Biochemist: The target is a B30.2/SPRY domain-containing protein from Percomorphaceae.

Target sequence: MKEKMEYMVSYTPLILNPNTAHPGLILYEGLTTMRVGDRQQLPDNPERFDHLYFALSSKGFDSGKHSWDVEVGDNRGWSLGVLAESDQRKGNIRSGLWGLGYSQGQYYAGSSADPEAALSVDKKYKRIRLNLDWAKGNLSFSDADTGKHIHTFTNTCSEKVFPFFATVIKYPIKLLPAKFSLSVKQNI

Starting minibinder sequence: DFKELFALLRRLFRLLKKIKNGKGSSKDLREALRILRDAVKRLDKLEEEMDEDDEEEEEEYYLAEQLLMFIRMQLAAVAAMVEEEEEEEEEEEQ

Folding the sequences together gives this model.
């Protein structure tokens, strides 16, 4: 019998909803990877972004605690966060966005409902972990490699939200498998 | 070039942060709007002049647009605050 062990259990990560993606985004690798490419001829359905280079997760959340990891690597123009279900998909976001962005070496944290903090960051992150506690209305961002805290929004969720993913350049971003810590008691 | 545009956008971002932190005025908001209009004009000119086959220039253009999205979102919130203050002043004067 093995000693007490803790191991991570991975399951299928969030996947991108292709019906929401801006036509200039190429989705591939089983809808887990996105980058900018040539604009496609896609339907102008109501749920599709037509201005912002956004795509949403197929899953939205209206309860519980959720975590997802995104590999941004050397991408120099991206943003990540959650978007309220009721916010508009056409034109600019009005009020339902909470996000962390990166552009040209500068990190931004942005919300229409919460005063934004300029981020003093002395490190470039390659992998971002988002943690959503829907009941408490907390969305936090951390370095997926080290666990170092980056930013937390409070008072975020008053309705169903969807993880969003955005990039404006050809370097890809990738949705990584979620990891669980699983404690196993064993009798040796 | 895009270097000067990004410098201008960073200054604009810092000015908006000042206003949102309660350290600004309607004069600072008008300055922010002026800078935003200048940045948009510069971006439009760079788009007209850029080589569409130059992937680096194309990426710089979209990076500037992304930063402008965050700036516009912040500016809209600040402008609504200023408009509300002006309405309160008008009601008090009546």
């Amino acid at each position: 019998m093995k000693e007490k062990m803790e191991y991570m259990v991975s399951y299928t990560p969030l996947i991108l909803n292709p019906n929401t993606a801006h036509p200039g985004l190429i989705l591939y690798e089983g809808l887990t990877t996105m980058r900018v490419g040539d604009r496609q001829q896609l339907p102008d359905n109501p749920e599709r972004f037509d201005h912002l280079y956004f795509a949403l997760s197929s899953k939205g959340f209206d309860s519980g605690k959720h975590s997802w990891d995104v590999e941004v690597g050397d991408n120099r123009g991206w943003s990540l966060g959650v978007l309220a279900e009721s916010d508009q998909r056409k034109g600019n976001i009005r009020s339902g966005l909470w996000g962390l962005g990166y552009s040209q070496g500068q990190y931004y944290a942005g919300s229409s409902a919460d005063p934004e903090a300029a981020l003093s960051v002395d490190k470039k992150y390659k992998r971002i972990r988002l943690n959503l506690d829907w009941a408490k209305g907390n969305l936090s961002f951390s370095d997926a490699d080290t666990g170092k805290h980056i930013h937390t929004f409070t008072n975020t969720c008053s309705e169903k939200v969807f993880p969003f993913f955005a990039t404006v350049i050809k370097y890809p971003i990738k949705l990584l498998p979620a990891k669980f810590s699983l404690s196993v008691k064993q009798n040796i | 070039d895009f270097k000067e545009l990004f410098a201008l956008l960073r200054r604009l971002f810092r000015l908006l942060k000042k206003i949102k932190n309660g350290k600004g005025s309607s004069k600072d908001l008008r300055e922010a709007l002026r800078i935003l209009r200048d940045a948009v004009k510069r971006l439009d000119k760079l788009e007209e002049e850029m080589d569409e086959d130059d992937e680096e220039e194309e990426e710089e253009y979209y990076l500037a647009e992304q930063l402008l999205m965050f700036i516009r979102m912040q500016l809209a919130a600040v402008a609504a605050m200023v408009e509300e203050e002006e309405e309160e002043e008008e009601e008090e004067e009546q």

Structural biologist: All structures and binding effects here are computed, not measured.

Biochemist: Take Y62R, in the binder's third helix. Does this variant gain or lose predicted affinity compared with the start?

Structural biologist: The starting design has no reliable placement, so Tyr62 has no contacts to assign. The variant gains a great deal of predicted affinity and becomes the reference. Arg62 lies against the target's Tyr53 and Val168 and hydrogen-bonds to the Val168 backbone. Its long stem and polar tip probably both help anchor the helix.

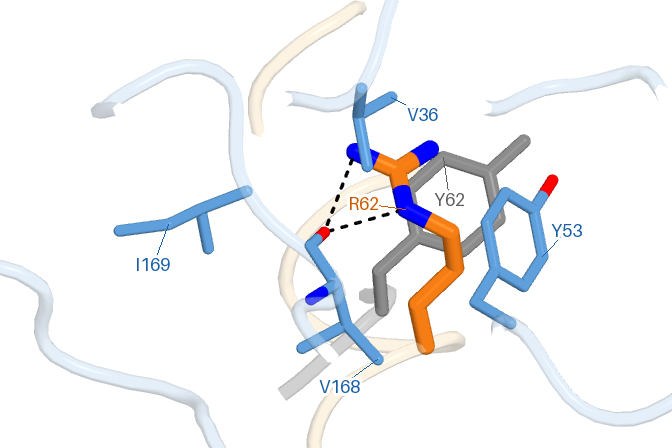
Y62R beside target Tyr53 and Val168, with the old side chain gray, the new one orange and target residues blue. Each close-up shows one of several predicted models, with close polar atoms joined by dashes; a bond that most other predictions lack is treated as absent in the text.

Biochemist: What is the expected effect of E59D, in the same helix?

Structural biologist: Glu59 forms a salt bridge with the target's Arg76 and rests on its Ile169. The change is expected to diminish binding. Asp59 keeps both contacts, so they don't explain the loss, although binder Gln74 slips off target Glu116. The shorter side chain may hold the helix less comfortably.

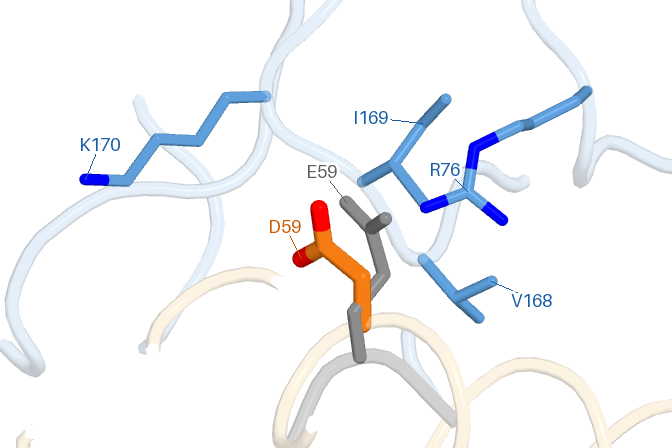
E59D with target Arg76 and Ile169.

Biochemist: Would K20R, in the first helix, be expected to raise or lower binding?

Structural biologist: Lys20 touches target Pro115 and makes a salt bridge with Glu116. Most likely neither: predicted binding is about unchanged, and the reference stays. Arg20 only grazes those residues, which suggests the salt bridge contributes little.

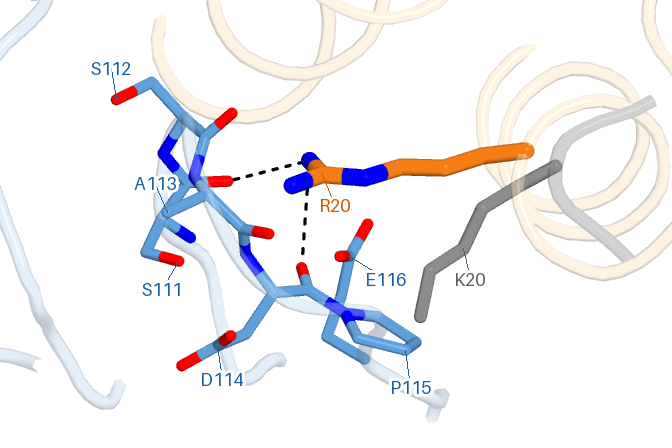
K20R near target Pro115 and Glu116, with the old binder superimposed on the new pose.

Biochemist: Is R62Q predicted to bind worse?

Structural biologist: Arg62 has its contacts with target Tyr53 and Val168, including the backbone hydrogen bond. Yes, the prediction is worse. Gln62 still meets both residues but lacks that bond, so arginine's reach and hydrogen-bonding tip seem to matter.

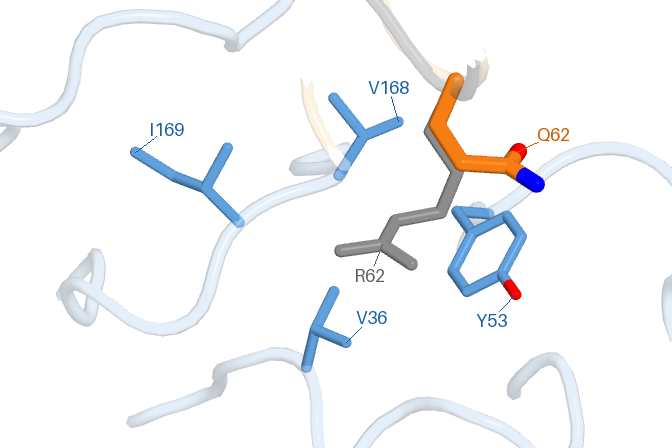
R62Q with target Tyr53 and Val168.

Biochemist: Does K17H+E59K damage predicted binding?

Structural biologist: Lys17, in the first helix, touches target Ala117, while Glu59 pairs with target Arg76. Predicted binding suffers badly, and the binder no longer has a dependable position. Lys59 would face a like charge on Arg76, a plausible cause, but its effect can't be separated from that of His17.

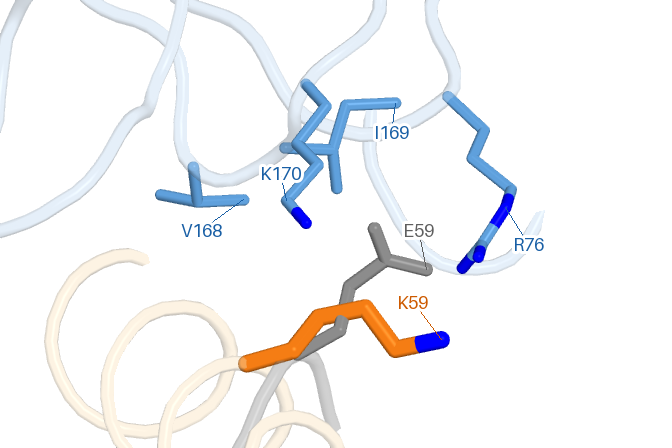
E59K with target Arg76 and Ile169.

Biochemist: Does E59G+Q74K gain or lose modelled affinity?

Structural biologist: Glu59 holds target Arg76 and Ile169. Gln74, further along the third helix, hydrogen-bonds to the backbone of target Ala109 and Glu116 and touches Pro115. The variant loses predicted affinity. Gly59 makes no salt bridge, Lys74 only rests on target Ala117, and binder Arg62 loses its backbone bond. Polar anchors vanish at both changed sites, so either change could be responsible.

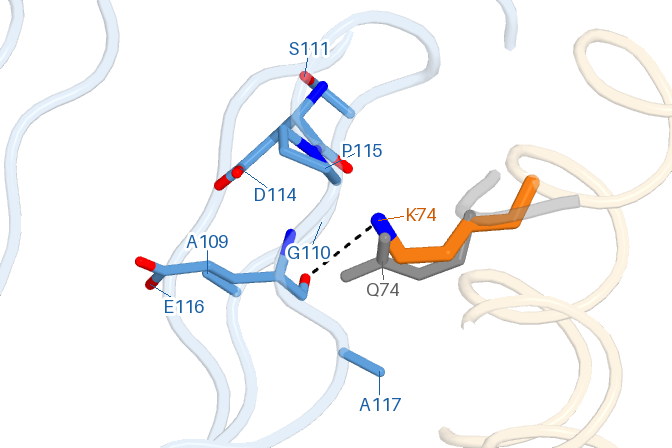
Q74K with target Ala109, Pro115, Glu116 and Ala117.

Biochemist: What should I expect from E60W?

Structural biologist: Glu60, in the third helix, also forms a salt bridge with target Arg76. The change is expected to have essentially no effect, and isn't kept. Trp60 leans on target Gln104 instead. Either that compensates, or the bridge is dispensable while binder Glu59 remains.

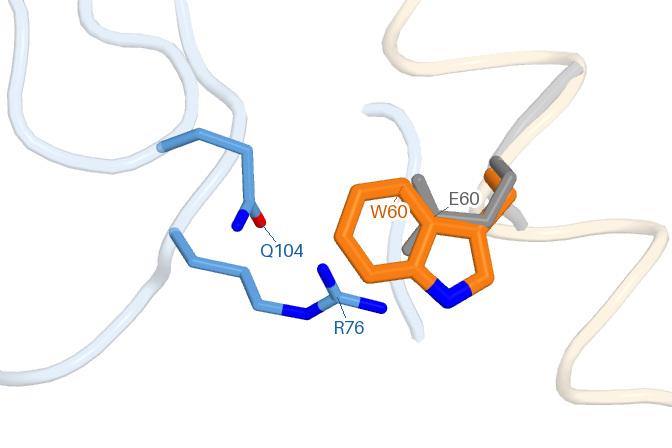
E60W with target Arg76 and Gln104.

Biochemist: Relative to the reference, would Q66L be expected to raise or lower binding?

Structural biologist: Gln66, midway along the third helix, touches target Trp78 and hydrogen-bonds to the backbone of Trp78 and Tyr102. The change is predicted to raise binding, and this becomes the reference. Leu66 gives up those bonds and nestles against target Gly77, Trp78 and Val168. Burying a polar group means stripping away its water, so a nonpolar side chain probably comes out ahead here.

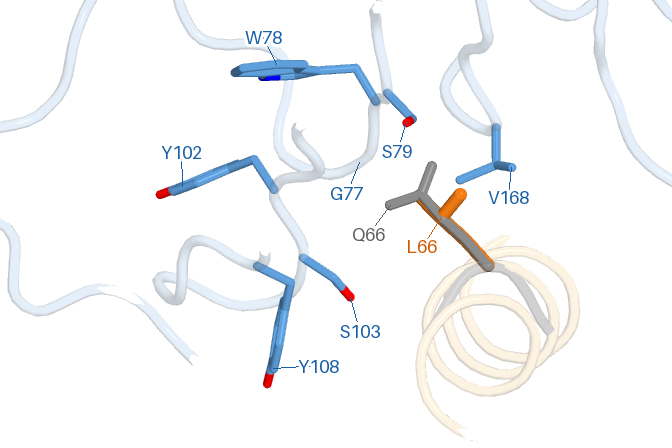
Q66L with target Gly77, Trp78, Tyr102 and Val168.

Biochemist: Is F6L expected to bind worse?

Structural biologist: Phe6, in the first helix, rests on target Gln104. Yes, modelled binding is worse. The smaller Leu6 hardly reaches Gln104. That lost contact may contribute, though the ring could also support the binder's own fold.

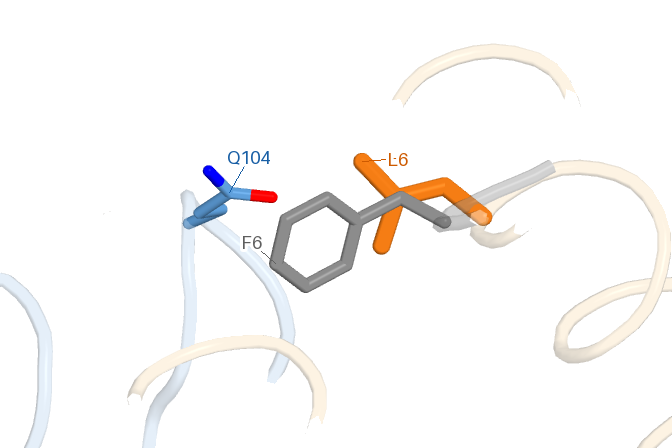
F6L with target Gln104.

Biochemist: Assess whether F70E damages computed binding.

Structural biologist: Phe70, in the third helix, covers a patch of target strands: Ser79, Gly99, Leu100, Gly101, Tyr108, Ala109 and Gly110. Predicted binding suffers severely. Glu70 finds no lasting contact. The glycines probably leave a shallow floor that suits a flat ring and offers a carboxylate no charged partner.

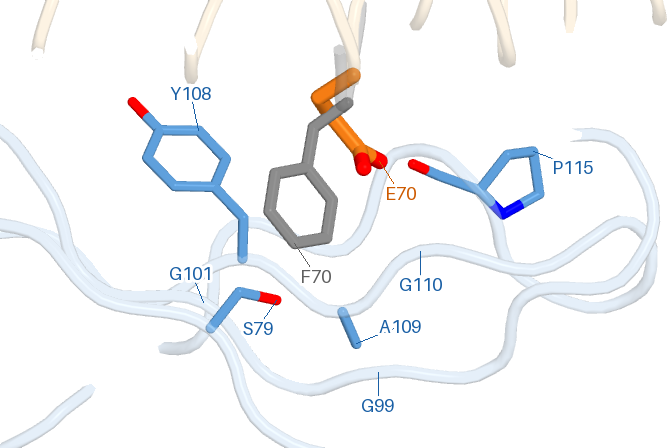
F70E with target Ser79, Gly99, Gly101, Tyr108 and Gly110.

Biochemist: Is predicted affinity gained or lost with R62M+M69T?

Structural biologist: Arg62 bonds to the target's Val168 backbone, and Met69, also in the third helix, touches target Leu52, Phe54 and Arg94. Affinity is lost in the prediction. Met62 keeps contact with target Tyr53 and Val168 but cannot donate the hydrogen bond, and short Thr69 reaches only Leu52. Either loss could account for the result.

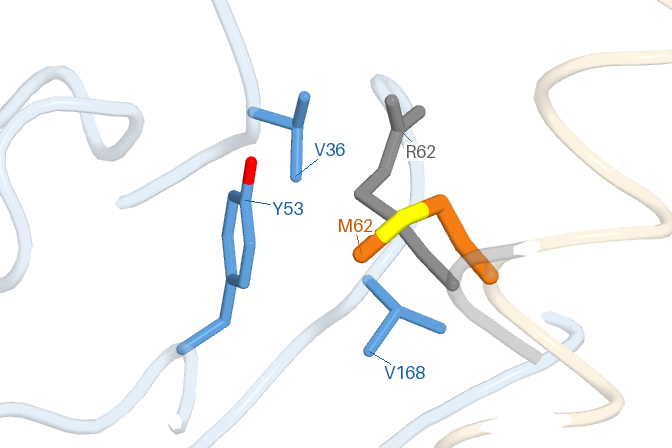
R62M with target Tyr53 and Val168.

Biochemist: What is the expected effect of L66K?

Structural biologist: Leu66 sits against target Gly77, Trp78 and Val168. The change is expected to diminish binding greatly. Yet Lys66 keeps those contacts and adds hydrogen bonds to target Ser79, Tyr108 and the backbone of Trp78 and Tyr102. These apparently cannot repay the cost of burying a charge. Binder Met69 and Phe70 also lose some contact.

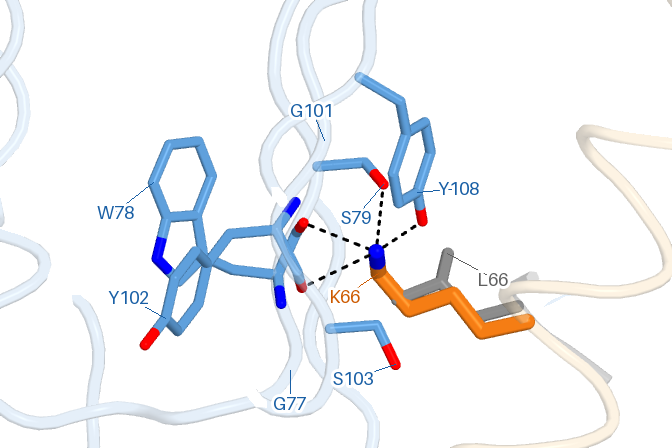
L66K with target Trp78, Ser79, Tyr102 and Tyr108.

Biochemist: Is E59W predicted to raise or lower binding?

Structural biologist: Glu59 pairs with target Arg76 and lies against Ile169. The change would lower predicted binding sharply. Trp59 touches target Lys170 instead, while binder Glu60 loses its own salt bridge and Arg62 its backbone bond. Replacing the acid with a bulky ring seems to unsettle this whole stretch.

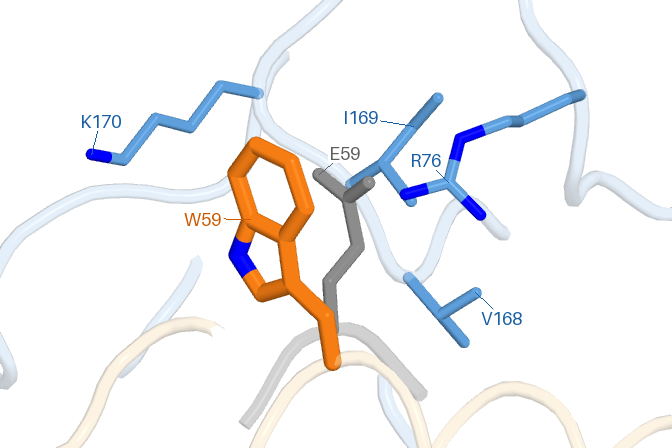
E59W with target Arg76, Ile169 and Lys170.

Biochemist: Is R62I expected to bind worse?

Structural biologist: Arg62 spans target Tyr53 and Val168 and bonds to the latter's backbone. Yes, far worse by prediction. Ile62 touches both, and target Val36 too, but makes no hydrogen bond, and binder Leu63 comes away from target Arg76 and Ile169. Glutamine also lacks the bond at less cost, so isoleucine's branched shape may add a penalty.

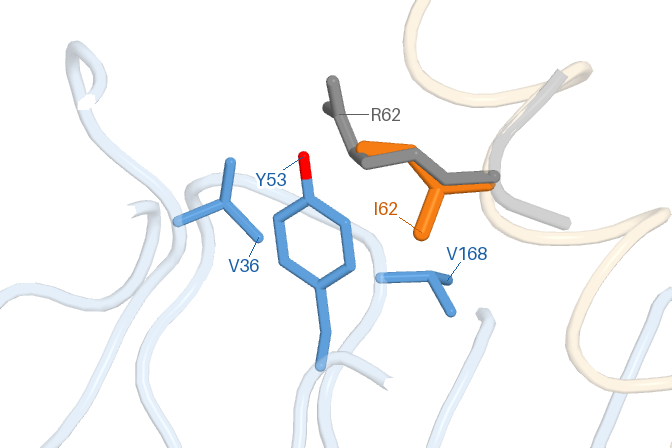
R62I with target Val36, Tyr53 and Val168.

Biochemist: Does F70L damage modelled binding?

Structural biologist: Phe70 spreads over the target's glycine-rich patch. Computed binding does suffer, though less than with glutamate. Leu70 retains only target Gly101 and Tyr108. Being nonpolar evidently helps, but the patch seems to need the breadth of a ring.

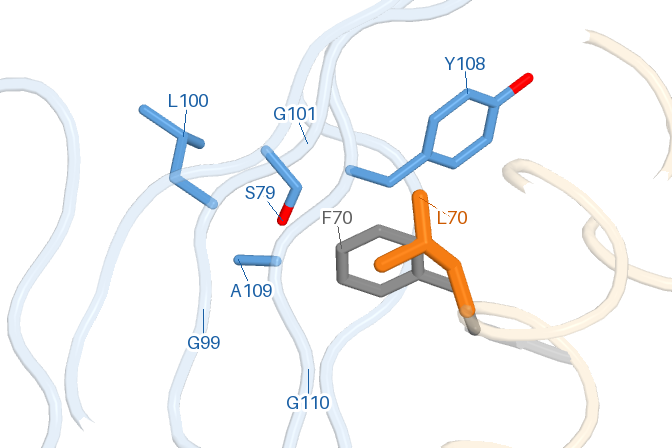
F70L with target Gly99, Gly101, Tyr108 and Gly110.

Biochemist: Does L63F+M73L gain or lose computed affinity?

Structural biologist: Both sit in the third helix. Leu63 touches target Arg76, Gln104, Val168 and Ile169, and Met73 touches target Leu97, Gly110 and Ser111. The variant gains predicted affinity and becomes the reference. Phe63 keeps leucine's contacts and adds target Gly77 and Ser103, while Leu73 gives up Leu97. Binder Leu67 now reaches Ser103, although Phe6 leaves Gln104 and the Glu60 salt bridge goes. Fuller packing by the ring is a plausible reason, but neither change appears alone.

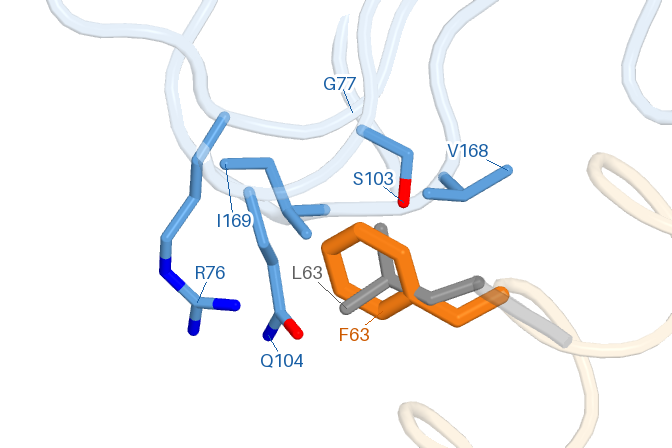
L63F with target Arg76, Gly77, Ser103, Gln104, Val168 and Ile169.

Biochemist: What effect is expected from F6Y?

Structural biologist: In this reference, Phe6 has no persistent contact with the target. The change is expected to diminish binding. Tyr6 has no such contact either, so the interface doesn't explain the result. The added hydroxyl might disturb packing within the binder.

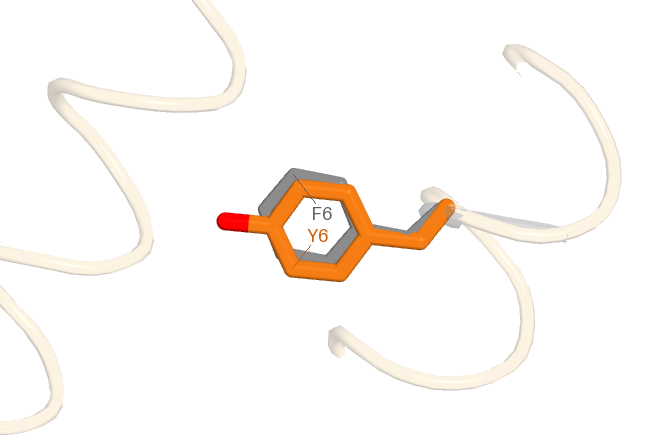
F6Y, with no target residue near enough to draw.

Biochemist: Would F6Y+A77V be expected to raise or lower binding?

Structural biologist: Phe6 is off the interface, and Ala77, in the third helix, rests on the target's loop at Ser112 and Pro115. The pair is predicted to lower binding. Tyr6 still touches nothing steadily. Val77 meets target Ala113, Asp114 and Pro115, while binder Leu67 and Phe70 each lose some contact. Since F6Y is unfavorable alone, valine can't be assigned the blame.

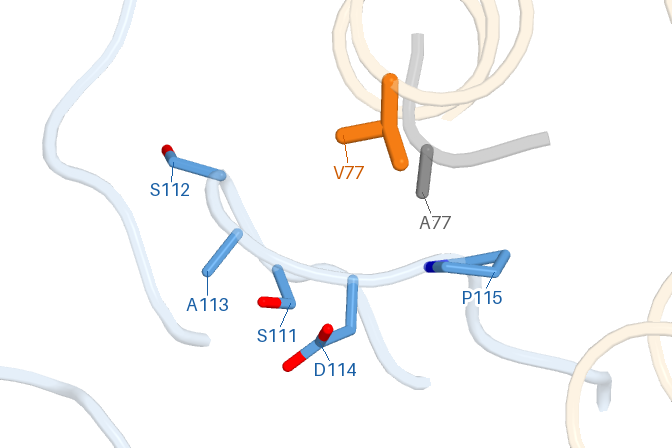
A77V with target Ser112, Ala113, Asp114 and Pro115.

Biochemist: Which design is best overall?

Structural biologist: The one carrying Y62R+L63F+Q66L+M73L. Its predicted binding is far better than the start's, and its modelled interface is confident.

Final sequence: DFKELFALLRRLFRLLKKIKNGKGSSKDLREALRILRDAVKRLDKLEEEMDEDDEEEEEEYRFAELLLMFIRLQLAAVAAMVEEEEEEEEEEEQ

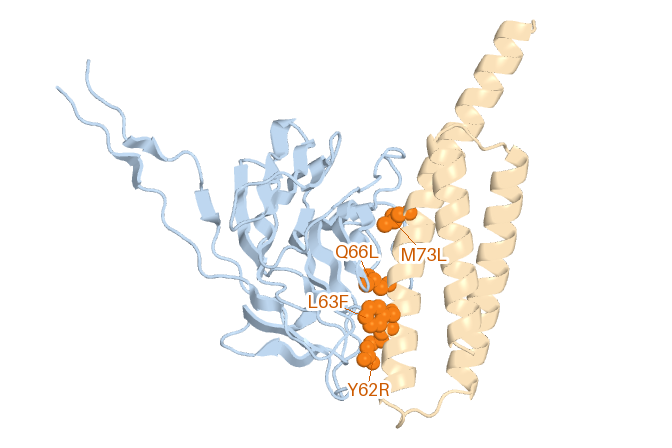
The final complex, with the target pale blue, the binder pale orange and side chains that differ from the start as orange spheres.

Biochemist: So what does this target want from a binder?

Structural biologist: The predictions favor one helix carrying most of the interface, with a nonpolar center and polar anchors beside it. In the center, they favor binder Phe70 over the target's glycine-rich strands and Leu66 against target Gly77 and Val168. Phe63 and Leu73 are favored as a pair. For anchors, they favor Arg62, bonding to the target's Val168 backbone, and Glu59, paired with target Arg76. Binder Met69 and Gln74 also make contacts, though their individual worth is unresolved.

The predictions disfavor charge at binder positions 66 and 70, a smaller side chain at 70, shortening or removing the acid at 59, and replacements at 62 that lose the backbone bond. Positions 20 and 60 tolerate the changes tried, whereas Phe6 is best retained despite its scant contact. Extra hydrogen bonds are no guarantee: in the center of this site, the predictions favor nonpolar fit.